# A nanobody against an EndoU domain-containing protein

The target was an EndoU domain-containing protein from *Moraxella bovoculi*, possibly a single domain of it. The binder was a nanobody, numbered sequentially along its chain.

Target sequence: MSSHIFYLFPEDWSDEKIINATIQVGNTRSIATRPRDNATLHQFQIDGINIEVIKIGDNVTSSYPCGNNCTSLEDFIK

Starting nanobody: DVQLVESGGGLVQPGGSLRLSCAASESLSSIDNVAWYRQGPGEQRELVAVISLQGVKWYADSVKGRFTISRDNAKNMVYLLMSNLRPEDTAVYYCNRDGYRPWGQGTQVTVSS

The target's site centred on a helical surface bearing Asp15, Glu16, Ile19, Asn20, Ile23 and Asn27. Beside it lay the strand residues Lys55, Asn59 and Val60 and the loop residues Phe6 and Asp58.

Every structure and binding outcome here was computed, and none was measured. Each mutant was compared with its parent, the best design up to that point.

## 1. Asp98 to His

Versus the parent, the Asp98 to His mutant was predicted to bind worse. In the nanobody's CDR3, Asp98 had only grazed the target's Glu16 and Asn20. The mutant could not be placed reliably, so its contacts offered no explanation, although a rigid, polar ring may have fitted poorly. Asp98 stayed.

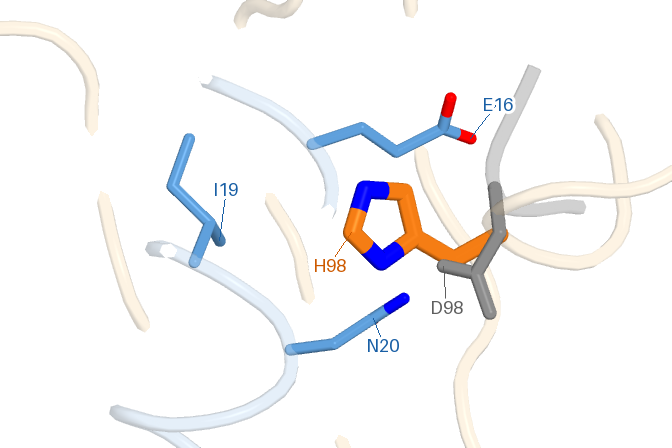
Asp98 to His beside Glu16, Ile19 and Asn20, with the old side chain gray, the new one orange and target residues blue. Only one of the repeated predictions is pictured each time, with dashes for its possible hydrogen bonds; the text follows the consensus of the predictions, so the two can differ.

## 2. Gln54 to Ser

For Gln54 to Ser, predicted binding deteriorated sharply. Gln54, in CDR2, had lain against the target's Asn27 and hydrogen-bonded to it. No dependable arrangement emerged for the mutant. Serine is also polar but was probably too short to reach this end of the site, and glutamine was retained.

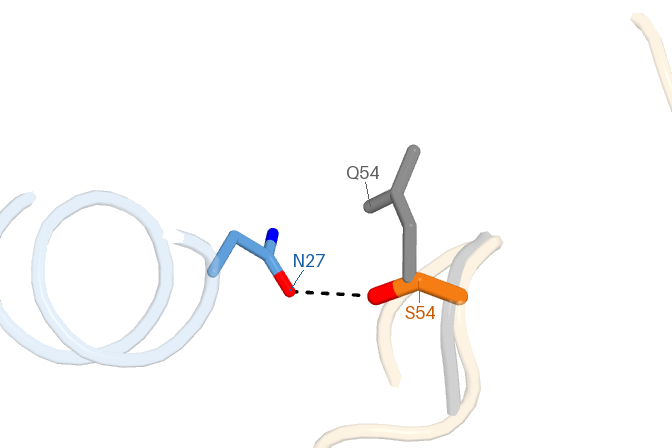
Gln54 to Ser, with the target's Asn27.

## 3. Lys57 to Gln

Changing Lys57 to Gln yielded a much looser predicted binder. This CDR2 lysine had made backbone-to-backbone hydrogen bonds with the target's Asp58 and Val60, and a salt bridge with Asp58. The mutant's position on the target was uncertain. Glutamine offers the same backbone groups, so the missing positive charge was the likelier cause. Lys57 remained.

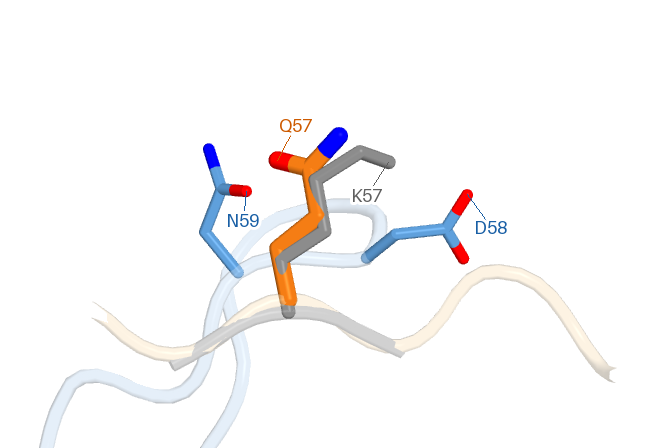
Lys57 to Gln, overlaid on the parent's pose, with the target's Asp58 and Asn59.

## 4. Asp98 to Tyr

Against the parent, Asp98 to Tyr was predicted to bind far worse. The aspartate's slight contact with the target's Glu16 and Asn20 gave way to a complex that could not be modelled with confidence. As with histidine, an inflexible ring may have been hard to accommodate against the helix. The mutation was dropped.

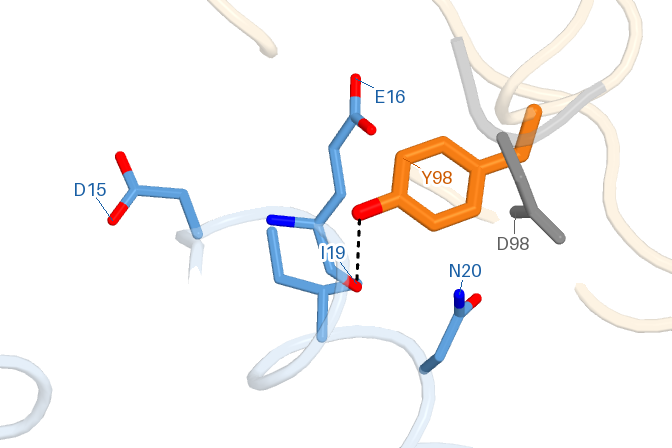
Asp98 to Tyr, with the target's Asp15, Glu16, Ile19 and Asn20.

## 5. Val50 to Pro

With Val50 to Pro, computed binding fell steeply. Val50, in CDR2, had rested on the target's Ile19, a natural pairing of branched hydrocarbon side chains. The mutant found no convincing placement. Proline lacks a backbone NH and restricts the chain, so it may have distorted this part of the nanobody. Valine was kept.

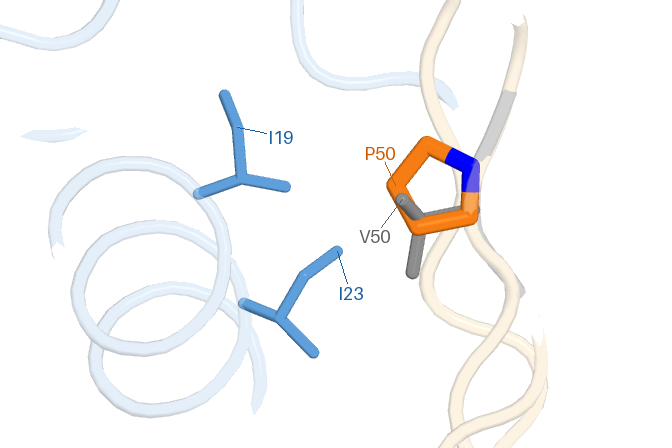
Val50 to Pro, superimposed on the parent's pose, with the target's Ile19 and Ile23.

## 6. Asp98 to Met

Changing Asp98 to Met yielded a much tighter predicted binder. Where aspartate had skimmed the surface, methionine settled against the target's Glu16, Ile19 and Asn20. The nanobody's framework Leu47 also gained contact with Glu16.

A flexible, nonpolar chain could plausibly follow the helix and cover Ile19 in a way the rings could not. Removing a negative charge near Glu16 may have helped, but histidine and tyrosine had done that too. This mutant became the parent.

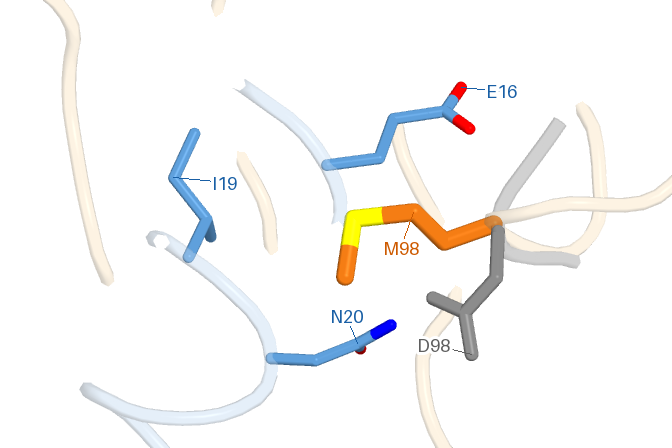
Asp98 to Met, with the target's Glu16, Ile19 and Asn20.

## 7. Val56 to Ser

Relative to the new parent, Val56 to Ser was expected to bind far worse. Val56, in CDR2, had nestled against the target's Ile23 and Lys55, linking helix and strand. The mutant's binding mode was unresolved. A small hydroxyl side chain was presumably a poor cover for isoleucine and the hydrocarbon stem of lysine. Val56 stayed.

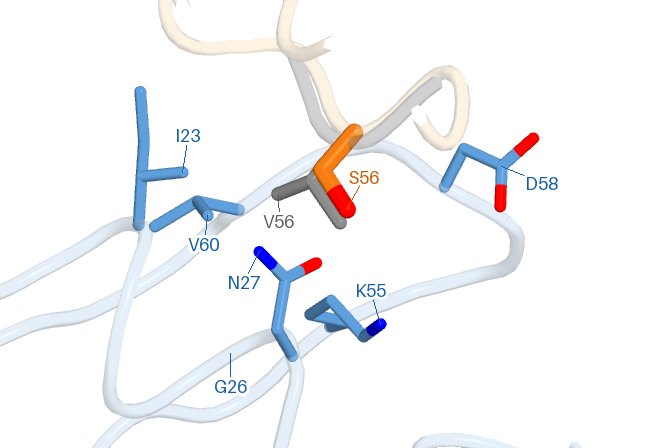
Val56 to Ser, laid onto the parent's pose, with target residues including Ile23, Lys55 and Val60.

## 8. Asn33 to Asp

For Asn33 to Asp, modelled binding deteriorated greatly. Asn33, in CDR1, had hydrogen-bonded to the target's Asn20, whereas aspartate only brushed Asn20 and Ile23. The two side chains have nearly the same shape, but aspartate cannot donate a hydrogen bond and its charge is costly to bury. Either difference could have mattered. Asparagine was retained.

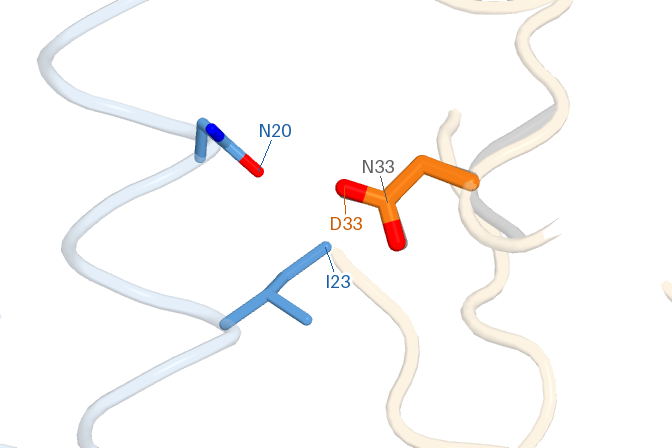
Asn33 to Asp, with the target's Asn20 and Ile23.

## 9. Met98 to Asn

Replacing Met98 with Asn gave a much looser predicted binder. Asparagine kept contact with the target's Glu16 and formed a hydrogen bond to Asn20, but no longer lay against Ile19. The nanobody's Leu47 also lost its contact with Glu16. The new bond apparently could not repay the lost nonpolar packing, and Met98 remained.

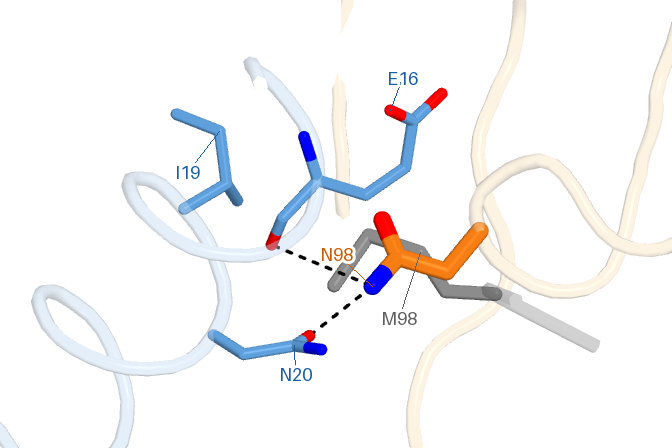
Met98 to Asn, with the target's Glu16, Ile19 and Asn20.

## 10. Arg101 to Pro

Versus the parent, Arg101 to Pro was predicted to bind better. Arg101, in CDR3, had formed a salt bridge with the target's Glu16, while proline made no lasting contact with the target. The contacts therefore did not explain the gain. Proline may have stiffened the loop in a useful shape, and exposed salt bridges often contribute little. This mutant became the parent.

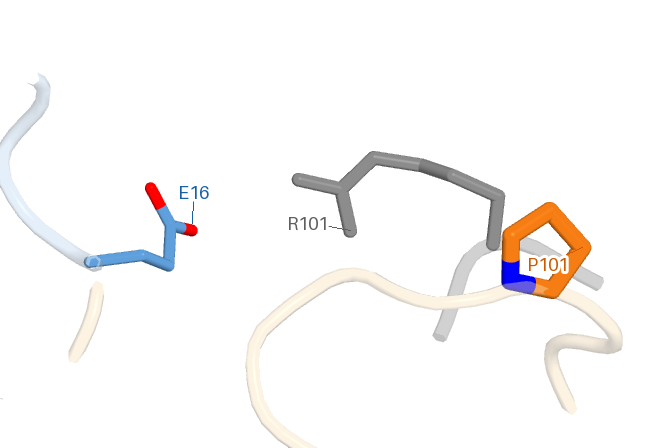
Arg101 to Pro, with the target's Glu16.

## 11. Trp58 to Tyr

With Trp58 to Tyr, predicted binding dropped markedly. In this parent, the CDR2 tryptophan covered the target's Phe6, Ile19 and Val60. Tyrosine reached Phe6 and Ile19 but not Val60, and the nanobody's Leu47 lost contact with the target's Asp15 and Glu16. The smaller, more polar ring probably filled this hydrophobic patch less well. Tryptophan was kept.

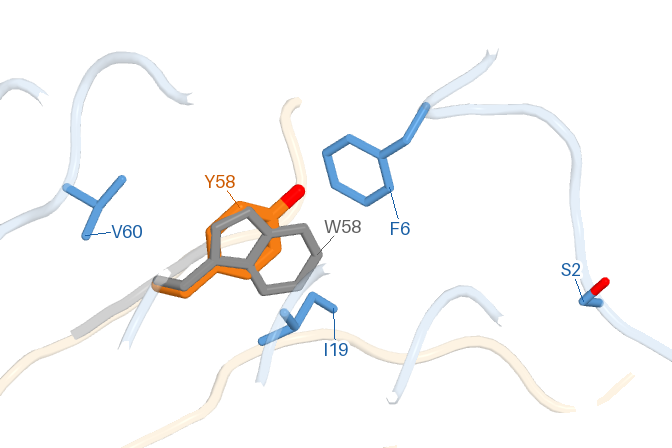
Trp58 to Tyr, with the target's Ser2, Phe6, Ile19 and Val60.

## 12. Ser52 to Ala

Changing Ser52 to Ala yielded a predicted binder about equivalent to the parent. Ser52, in CDR2, had lightly touched the target's Ile23 and Asn27. Alanine grazed only Ile23, and the nanobody's Gln54 stopped packing against Asn27. The serine hydroxyl seemed dispensable, but with no gain the parent was unchanged.

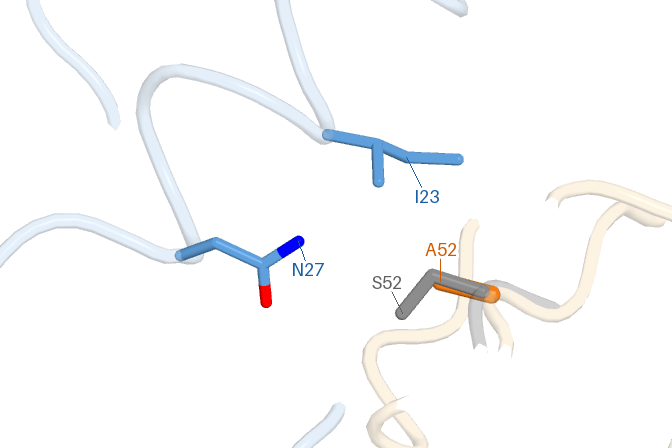
Ser52 to Ala, with the target's Ile23 and Asn27.

## 13. Gly99 to Arg

Compared with the parent, Gly99 to Arg was predicted to bind about equally well. The CDR3 glycine had scarcely met the target's Glu16, whereas arginine lay against it and formed a salt bridge. The cost of ordering and desolvating a long, charged side chain may have cancelled the attraction. Gly99 stayed.

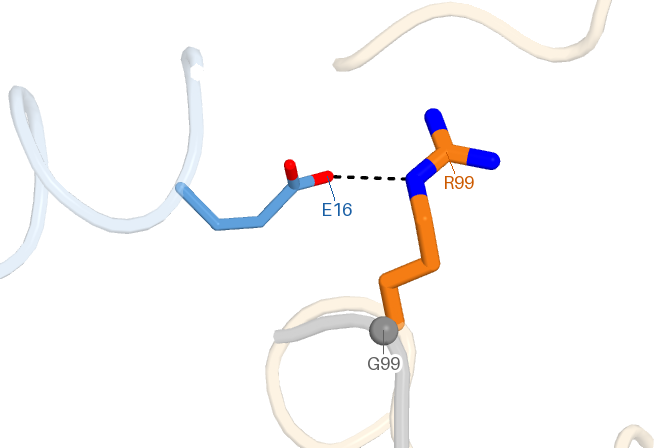
Gly99 to Arg, with the target's Glu16.

## 14. Ser52 to Gly

For Ser52 to Gly, computed binding improved. Serine had grazed the target's Ile23 and Asn27, and glycine grazed only Ile23. The nanobody's Gln54 also lost its hydrogen bond to Asn27, so the contacts gave no clear reason for the gain. Removing the side chain may have let CDR2 sit more comfortably on the helix. This mutant became the parent.

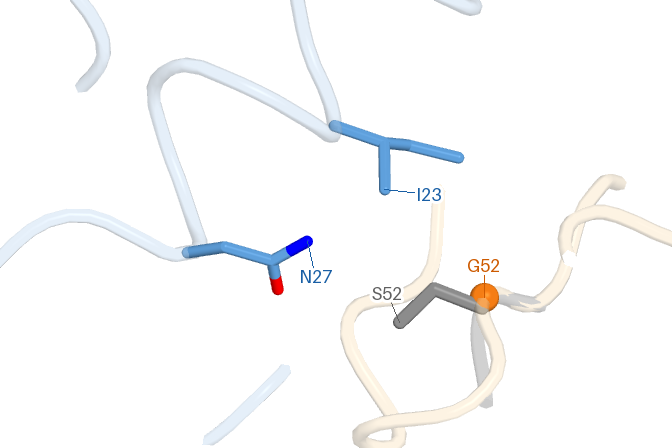
Ser52 to Gly, with the target's Ile23 and Asn27.

## 15. Gly52 to Asp

Replacing Gly52 with Asp produced a much looser predicted binder. Aspartate pressed against the target's Ile23, which glycine had hardly touched, and hydrogen-bonded to Asn27. However, the nanobody lost packing of Asn33 on Ile23, Gln54 on Asn27 and Val56 on the target's Lys55. The added bulk and charge seemed to displace useful neighbours, and glycine was retained.

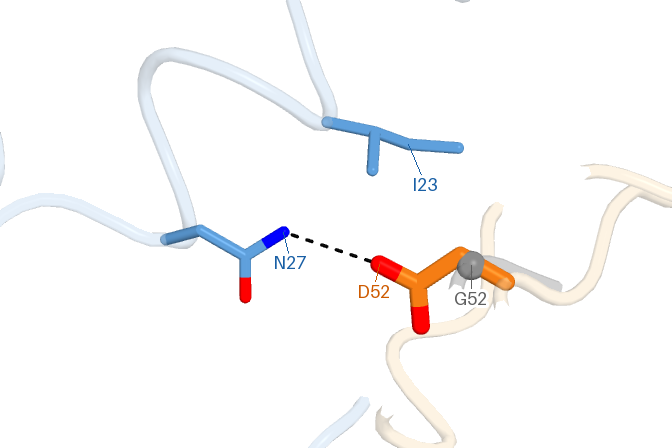
Gly52 to Asp, with the target's Ile23 and Asn27.

## 16. Gly52 to Thr

Versus the parent, Gly52 to Thr was predicted to bind far worse. Threonine made fuller contact with the target's Ile23, and the nanobody's Trp58 gained contact with the target's Val60. Yet the nanobody's Asn33 and Val50 lost their packing on Ile23, as did its Leu47 on Glu16. Since threonine is neutral, crowding was a plausible explanation for both this result and that of aspartate. Gly52 remained.

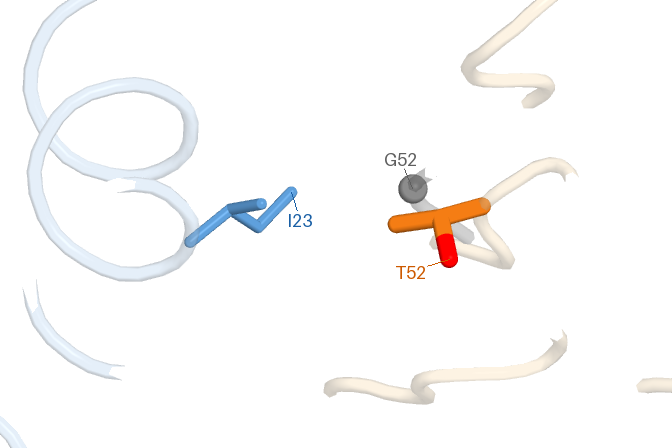
Gly52 to Thr, with the target's Ile23.

## The resulting nanobody

The best design was mutant 14, which carried Asp98 to Met, Arg101 to Pro and Ser52 to Gly. It was predicted to bind far better than the starting nanobody, with a confidently modelled interface.

Final nanobody: DVQLVESGGGLVQPGGSLRLSCAASESLSSIDNVAWYRQGPGEQRELVAVIGLQGVKWYADSVKGRFTISRDNAKNMVYLLMSNLRPEDTAVYYCNRMGYPPWGQGTQVTVSS

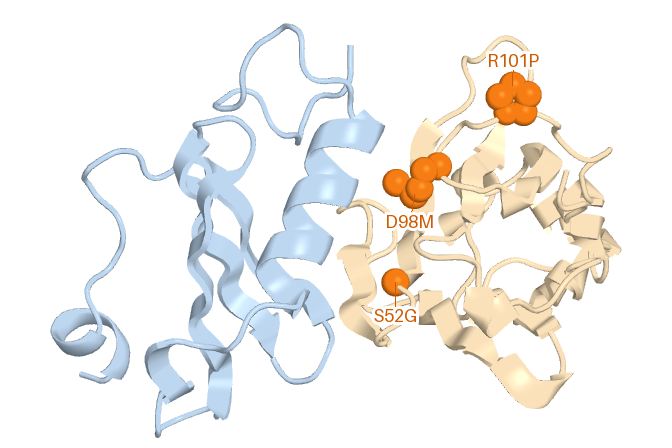
The whole final complex, with the target pale blue, the nanobody pale orange and side chains that differed from the start as orange spheres.

## What the target asked of a binder

The predictions favored nonpolar cover for the target's Ile19 and Ile23. The nanobody supplied it through Leu47, Val50, Val56, a large aromatic Trp58 that also reached the target's Phe6, and a flexible Met98.

Around this core they favored a neutral amide at nanobody position 33 for the target's Asn20, the reach of glutamine at 54 for Asn27, and positive charge at 57 for Asp58, alongside backbone pairing. The nanobody's framework Tyr37 hydrogen-bonded to the target's Glu16 but was never varied. Position 52 did best with no side chain, and 101 did better with proline than arginine.

The predictions disfavored rings or short polar side chains at nanobody position 98, proline at 50, aspartate at 33, anything bulkier than serine at 52, and the smaller replacements tried at 54, 56 and 58. Salt bridges to the target's Glu16 brought no evident benefit, and new hydrogen bonds did not compensate for lost packing.